# Designing a minibinder for a bacterial GCN5-related N-acetyltransferase

A phenylalanine on a surface helix sits at the center of this site on the target, a bacterial GCN5-related N-acetyltransferase. A tryptophan and a lysine lie one turn away, with polar loops and strands alongside. All structures and binding effects here come from computation rather than experiment.

Target sequence: MKDVVLRRAEERDIPEIYEHLHRDYVKKYFTENEKREWENHKKWYKFLINSPYFLLYILEDSRGQFLGQLKFELDGETAILSIYLSKSIRGKGMGKAAILKGIKELTLYSENIEIVLAYILEENEASIKTFEKSGFIFEKEEDYHGIEHLLYVKKLKS

Starting 90-residue binder: MNIEAVLDKLADYFSKRPSSGKDDAKELKDFIKALFSGEVYEGVKKGKYTKEAFKKKLKENEKKYSERVVYAMNFVIDLLFEEVEEELKQ

Predicted complex (target, then binder):
């Protein structure tokens, strides 16, 4: 049994998300560029957290320790899933559990979603395996945000 | 002034959606450009325009845009007034 819990992200989570995504920048003293980068991150995540067109989840263990984040971007009947796992828990099978629990939450939130997409960089073998084990099927190569990705698809209705 | 990166990221986000319409990105970019133009920005600094007036006008015209774009436009209005407030506090 995988010990991962999903809860909706809140604005209070923004600092911890930033720390994990930008580990090397967190220091005792901020430079002016680091302060601007932090302020931009806050504004962007406030948009994500408060938008009805995004579902942003914090992944936690049973004690409330941050394990990662999982995000759905909603557009009509389609959702795009992305997942970040803390380095300390990668390769321990928690990715599949998080993805499947996330999809369950997605279907409770929006009953009209029929298909989930994941864009995975070709070199990210761990993610490819995790999504395949989660029932995603390779569809094609496709440009996503200006970079070639592997498109993986999971149909929720047939 | 440091808000440009967030606005660029927001506009870029809409332009690169696999399934989103081309109009969403253009509408949002035009809206951002208009609101952060010199005339509008200075008018907000001088108290000529209120946030409530901008949001009321957006609400009156919301059927012209997708709901996703309207939500983003509301956010851009908030950012405009936050930027002006920050500038005036300096």

The binder approaches mainly through its first and fifth helices. Every edit is to the binder, and each trial is built on and compared with the best design so far, called the reference.

## The first helix and the aromatic center

Trial 1 is p.Lys9Arg + p.Lys16Ser + p.Pro18Lys. Lys9 lies against target Trp44, Lys16 meets target His145, and loop residue Pro18 grazes target Tyr119. In this variant, the binder's predicted hold is stronger, and it becomes the reference. Arg9 keeps the Trp44 contact, Ser16 meets both Tyr144 and His145, and Lys18 finds no lasting partner. A small serine may fit that target loop better, though the edits share the credit.

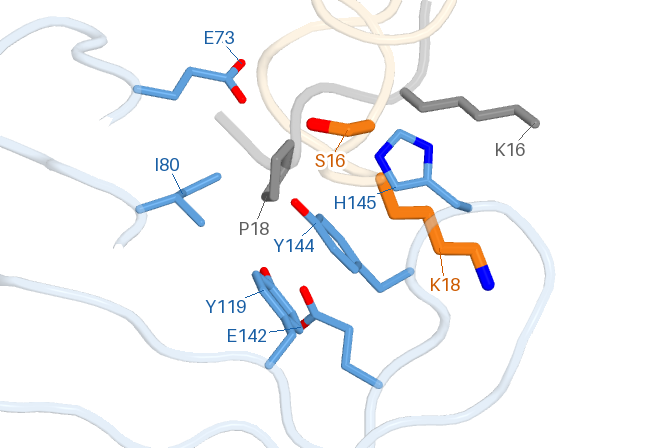
p.Lys16Ser and p.Pro18Lys near target Tyr119, Tyr144 and His145, with old side chains gray, new ones orange and target residues blue. Throughout, dashed lines are the polar contacts of just the one model drawn; the text counts only contacts that most of the models share.

Trial 2 is p.Phe75Leu, in the fifth helix, where Phe75 rests against target Phe47. With this edit, the modelled association seems to deteriorate sharply. No reliable binding arrangement emerges. Leucine is hydrophobic too, but probably cannot replace the broad face of an aromatic ring.

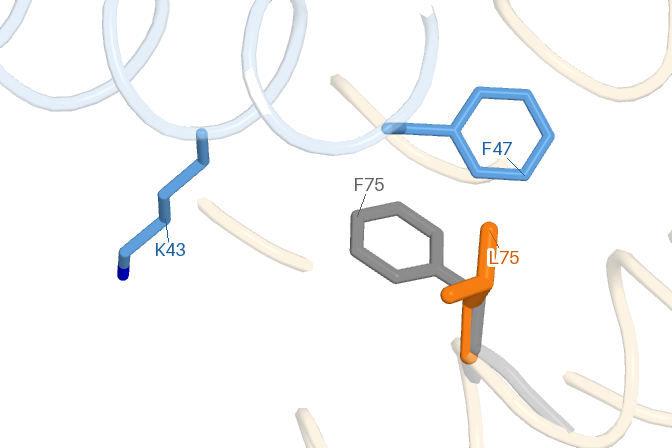
p.Phe75Leu laid onto the reference pose, beside target Lys43 and Phe47.

## The N-terminus and the tyrosine contacts

Trial 3 is p.Ile3Ser + p.Thr50Ser + p.Glu67Lys. Ile3, in the opening loop, touches target Lys43, Thr50 has no regular target partner, and Glu67 brushes target Tyr53. Relative to the reference, these edits make the predicted interaction stronger, and they are kept. Ser3 hydrogen-bonds to Lys43, and the binder's Val6 backbone gains a hydrogen bond to target Asn40. Ser50 and Lys67 stay peripheral, so the polar partner for Lys43 is a plausible, though unisolated, cause.

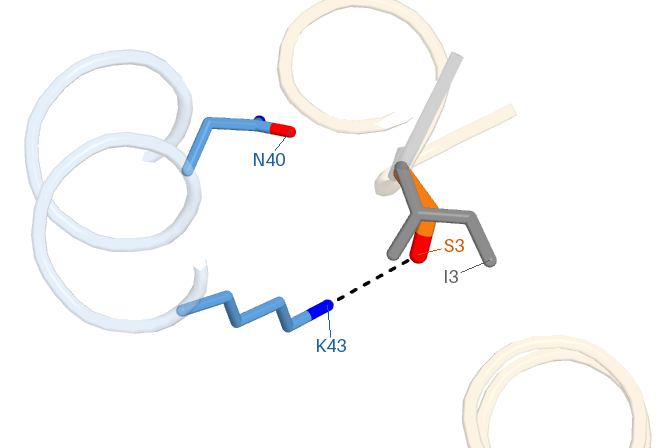
p.Ile3Ser beside target Asn40 and Lys43.

Trial 4 is p.Tyr13Phe + p.Tyr71Phe. Tyr13 touches target Trp44, Phe54 and Glu73. Tyr71 lies against target Phe47 and the Ser51 to Tyr53 loop, hydrogen-bonding to the backbone of target Asn50. In this variant, the computed hold is weaker. Phe13 retains only Phe54, while Phe71 stays in place without the hydrogen bond. Either missing hydroxyl could be responsible.

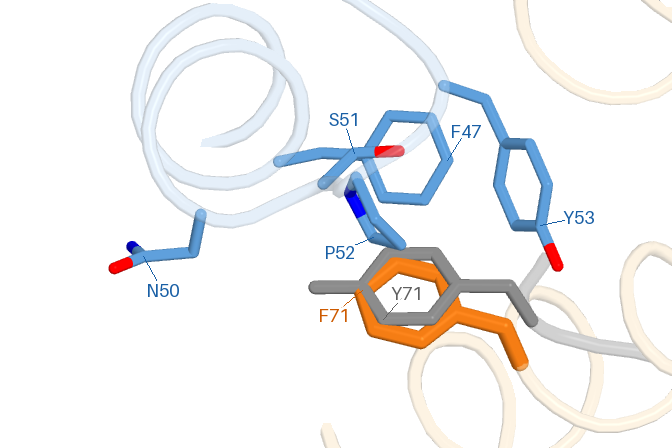
p.Tyr71Phe among target Phe47, Asn50, Ser51, Pro52 and Tyr53.

## The fifth helix and the interface edges

Trial 5 is p.Lys67Leu, where Lys67 only skims target Tyr53. With this edit, the predicted association seems to deteriorate. Leu67 makes the same glancing contact, so the contacts do not explain the loss.

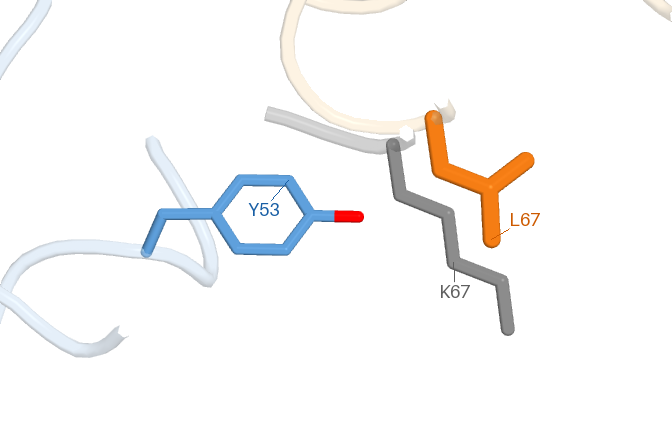
p.Lys67Leu next to target Tyr53.

Trial 6 is p.Lys63Ser + p.Glu83Asp, in the fourth and fifth helices. Neither old residue consistently touches the target in the reference. These edits make the modelled interaction stronger, and both carry forward. Asp83 forms a salt bridge with target Lys43, while Ser63 stays out of contact. The shorter acid may position its charge better, although it is not tested alone.

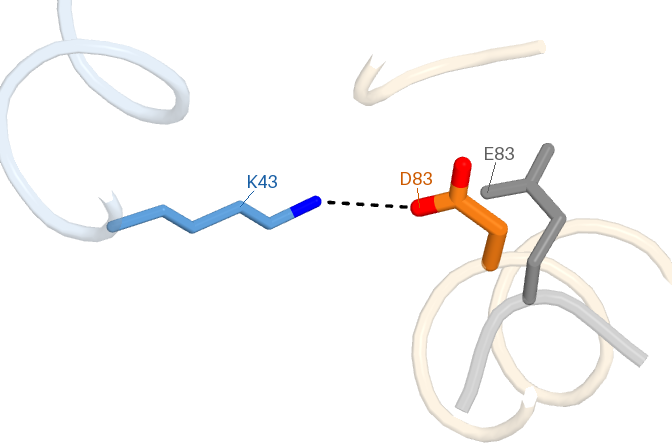
p.Glu83Asp beside target Lys43.

Trial 7 is p.Asn2His + p.Arg68Leu + p.Leu79Met. The Asn2 backbone hydrogen-bonds to target Asn40, Arg68 lies against target Tyr53 and pairs with target Asp75, and Leu79 touches target Lys43. In this variant, the predicted hold is much weaker. Met79 still meets Lys43, but His2 only grazes the target helix and Leu68 keeps just Tyr53. The binder's Arg17 pairs with Asp75 instead, while its Ser16 loses a backbone hydrogen bond to target His145. Removing the charge at position 68 may unsettle this whole edge.

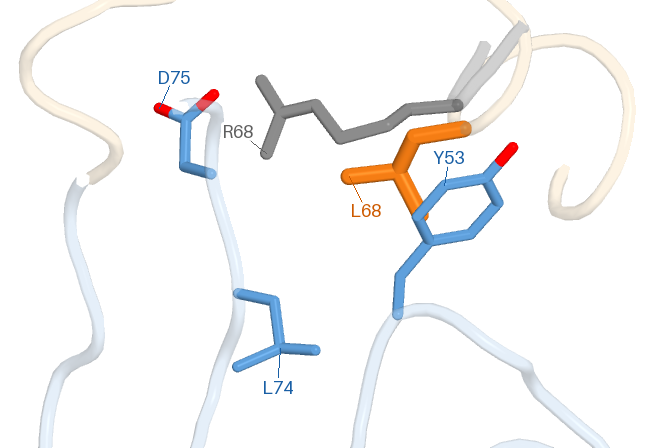
p.Arg68Leu near target Tyr53, Leu74 and Asp75.

## The His145 loop and the aromatic center

Trial 8 is p.Arg9Gln + p.Asp12Glu + p.Ser16Lys, all in the first helix. Arg9 touches target Trp44, Asp12 and the Ser16 backbone hydrogen-bond to target His145, and Ser16 also meets target Tyr144. With these edits, the computed association seems to deteriorate. Gln9 keeps Trp44, but Glu12 disengages and Lys16 merely touches His145. Losing those hydrogen bonds suggests that longer side chains fit this loop poorly.

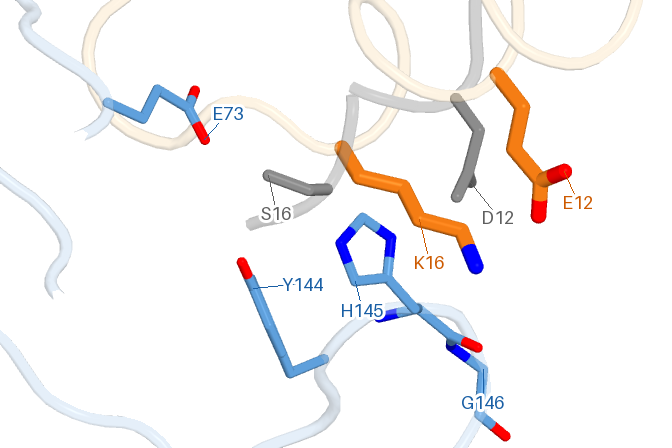
p.Ser16Lys and p.Asp12Glu near target Glu73, Tyr144 and His145.

Trial 9 is p.Asp12Phe + p.Phe75Leu + p.Asp83Pro. The old residues engage target His145, Phe47 and Lys43, respectively. Relative to the reference, the predicted interaction is far weaker. Phe12 touches His145 without a hydrogen bond, Leu75 still meets Phe47, and the binder's Glu82 takes over the Lys43 salt bridge. Leu75 is already suspect from trial 2, and proline probably also strains the fifth helix.

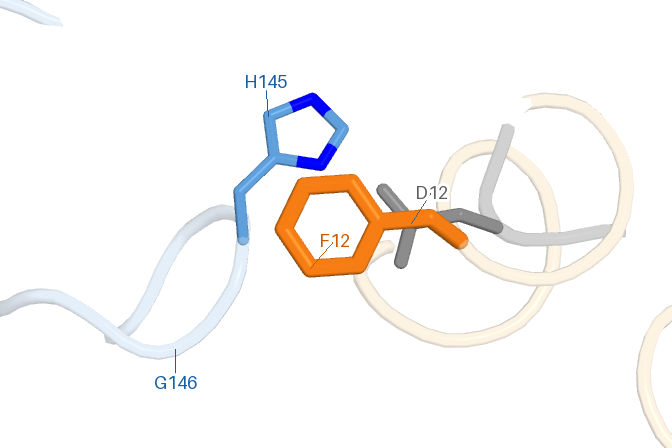
p.Asp12Phe beside target His145 and Gly146.

## The Asp75 edge and the Trp44 face

Trial 10 is p.Arg68Met, replacing the arginine that spans target Tyr53 and Asp75. In this variant, the modelled hold is weaker. Met68 keeps Tyr53 but cannot form a salt bridge. As in trial 7, the binder's Arg17 turns to Asp75 and its Ser16 loses the His145 hydrogen bond. A long hydrophobic chain apparently does only part of the arginine's job.

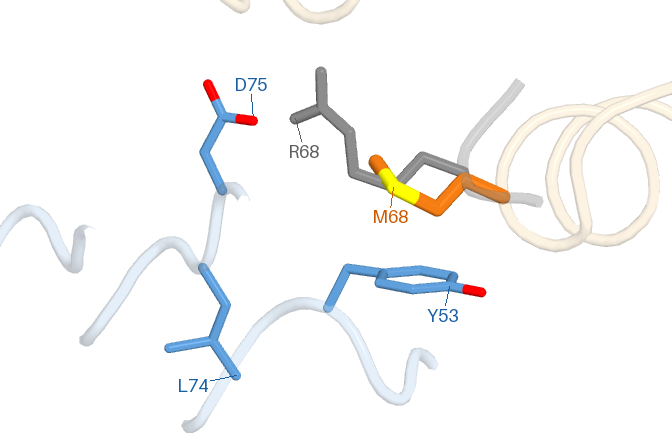
p.Arg68Met near target Tyr53, Leu74 and Asp75.

Trial 11 is p.Leu10Lys + p.Ser16Arg + p.Ala72Lys. Leu10 sits against target Trp44 and Phe47, Ser16 meets target Tyr144 and His145, and Ala72 grazes Phe47. With these edits, the predicted association seems to deteriorate severely. The model finds no dependable placement for the binder. Forcing charges against the aromatic patch is a likely cause, though Arg16 may contribute.

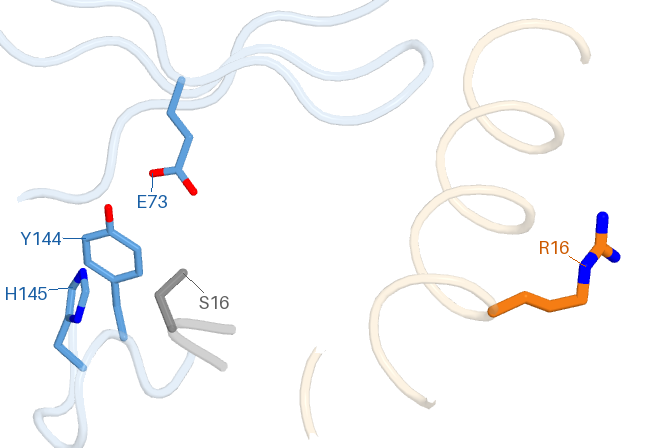
p.Ser16Arg laid onto the reference pose, near target Glu73, Tyr144 and His145.

Trial 12 is p.Arg68Met + p.Lys89Ser. Arg68 contacts target Tyr53 and Asp75, while Lys89, near the C-terminus, has no stable partner on the target. The pair makes the computed interaction weaker. Met68 again loses Asp75, the binder's hydrogen bonds to target His145 disappear, and Ser89 stays uninvolved. The resemblance to trial 10 points to position 68.

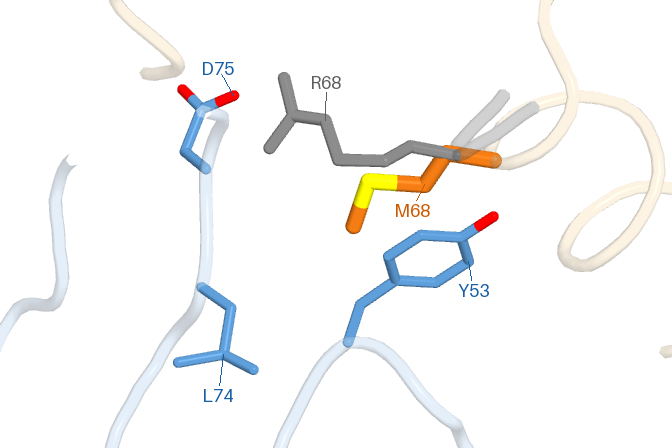
p.Arg68Met with target Tyr53, Leu74 and Asp75.

Trial 13 is p.Tyr13Phe alone, changing the ring that meets target Trp44, Phe54 and Glu73. In this variant, the predicted hold is weaker. Phe13 keeps Phe54 and Glu73 but loses Trp44. The hydroxyl may help seat the ring in these partly polar surroundings, and its loss could account for trial 4 without implicating position 71.

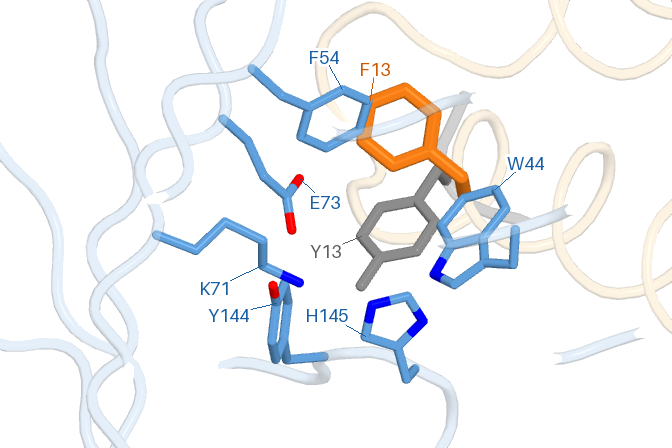
p.Tyr13Phe among target Trp44, Phe54, Lys71 and Glu73.

Trial 14 is p.Ser3Thr + p.Leu10Arg + p.Tyr13Ile. Ser3 hydrogen-bonds to target Lys43, Leu10 covers target Trp44 and Phe47, and Tyr13 meets target Trp44, Phe54 and Glu73. With these edits, the modelled association seems to deteriorate greatly. No trustworthy complex forms. Like trial 11, this puts a charge at position 10, but the missing ring at 13 could matter too.

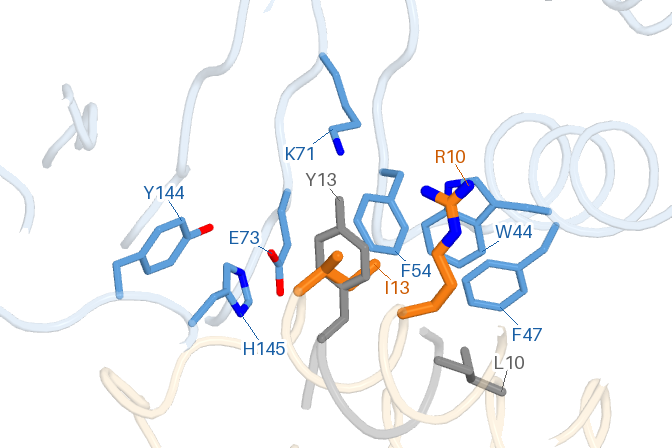
p.Tyr13Ile and p.Leu10Arg near target Trp44, Phe47 and Phe54.

## Around Lys43 and Phe47

Trial 15 is p.Phe75Tyr + p.Leu79Lys + p.Glu82Asp. Phe75 rests against target Phe47, Leu79 lies along target Lys43, and Glu82 brushes that lysine. Relative to the reference, the predicted interaction is much weaker. Tyr75 keeps Phe47, but Lys79 and Asp82 disengage, and the binder's N-terminus loses hydrogen bonds to target Asn40 and Lys43. Repulsion between Lys79 and Lys43 is plausible, as is a cost for burying the new hydroxyl.

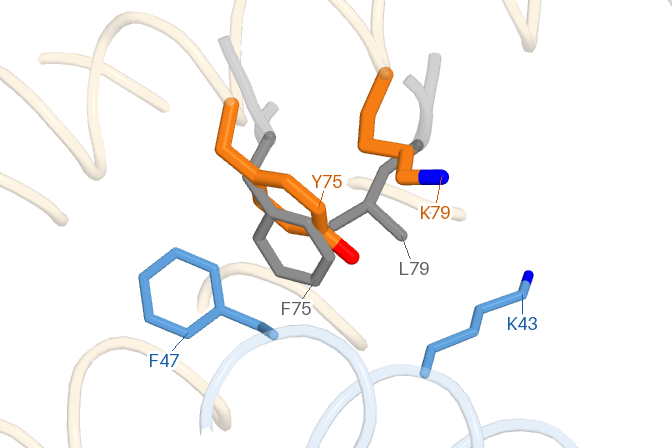
p.Phe75Tyr and p.Leu79Lys beside target Lys43 and Phe47.

Trial 16 is p.Arg9Met + p.Tyr71Arg. Arg9 touches target Trp44, while Tyr71 fits between target Phe47 and the following loop, hydrogen-bonding to the Asn50 and Ser51 backbone. In this variant, the computed hold is far weaker. The binder's position becomes uncertain. A flexible, charged arginine probably fills the tyrosine's niche poorly, though Met9 cannot be cleared.

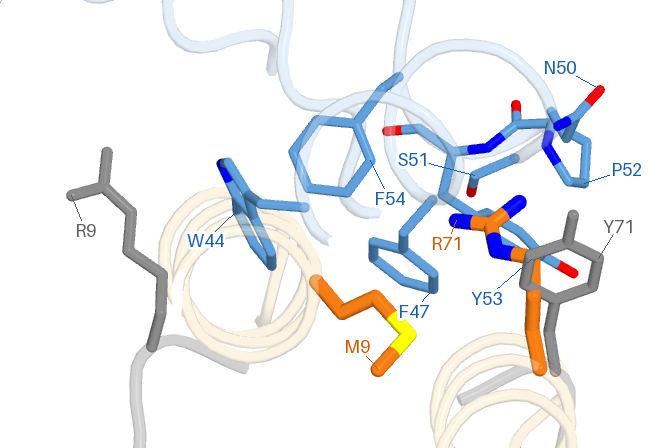
p.Tyr71Arg and p.Arg9Met laid onto the reference pose, near target Trp44, Phe47 and Asn50 to Phe54.

## The loops facing Asp75

Trial 17 is p.Arg17Leu, in the loop after the first helix. Arg17 touches target Ile80, Tyr119 and Tyr144, hydrogen-bonding to Tyr119. With this edit, the predicted association seems to improve, giving a new reference. Leu17 settles against target Asp75, the backbones of binder Lys18 and Ser19 hydrogen-bond to that aspartate, and Lys18 pairs with target Glu142. Removing the arginine apparently lets the loop reseat, outweighing lost contacts such as binder Ser16 with Tyr144.

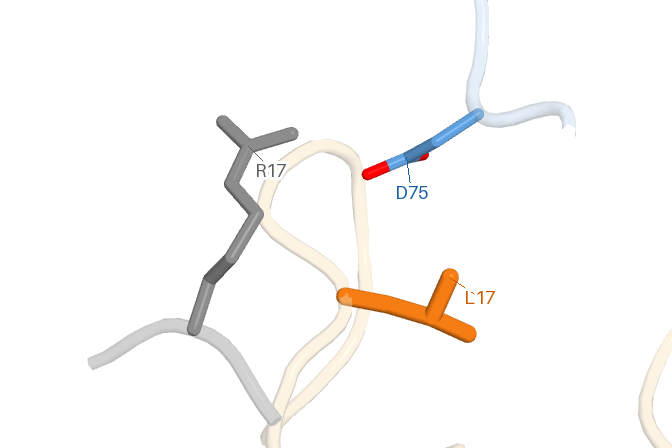
p.Arg17Leu beside target Asp75, with the old binder laid onto the new pose.

Trial 18 is p.Arg68Met on this reference, where Arg68 pairs with target Asp75, lies against target Tyr53, and makes hydrogen bonds to Tyr53 and the target's Leu74 backbone. The edit makes the modelled interaction far weaker. Met68 retains only nonpolar contact with Tyr53. The penalty may be larger now because Arg68 has more bonds to lose and binder Arg17 is no longer available to stand in.

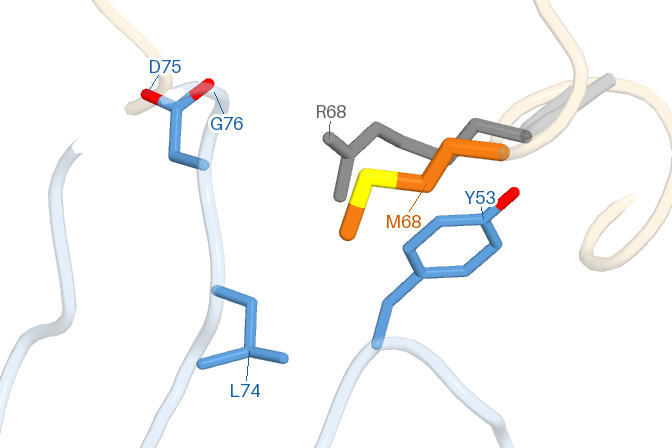
p.Arg68Met near target Tyr53, Leu74, Asp75 and Gly76.

## What the target wants from a binder

The best design comes from trial 17 and carries the edits of trials 1, 3, 6 and 17. It is predicted to bind far better than the start, with a confidently modelled interface.

Final sequence: MNSEAVLDRLADYFSSLKSSGKDDAKELKDFIKALFSGEVYEGVKKGKYSKEAFKKKLKENESKYSKRVVYAMNFVIDLLFEDVEEELKQ

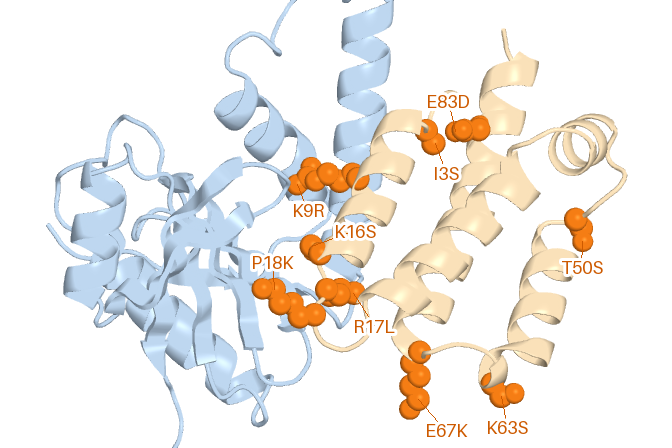
The final complex, with the target pale blue, the binder pale orange and side chains that differ from the start as orange spheres.

The predictions favor a hydrophobic center over target Trp44 and Phe47, built from binder Leu10, Phe75 and Tyr71, with the latter also hydrogen-bonding to the target backbone. Beside it, binder position 13 prefers tyrosine to phenylalanine near target Phe54.

Around that center, they favor matched polar partners. Target Asp75 suits binder Arg68 and the backbone of the loop following Leu17, where Lys18 reaches target Glu142. Target Lys43 suits binder Ser3, Leu79 and Asp83, and target His145 suits a short acid at binder position 12, although these preferences rest on combined edits.

The clearest things to avoid are leucine at binder position 75 and a hydrophobic replacement for Arg68. Combined edits also warn against positive charges at binder positions 10, 71, 72 and 79, and against proline within the fifth helix.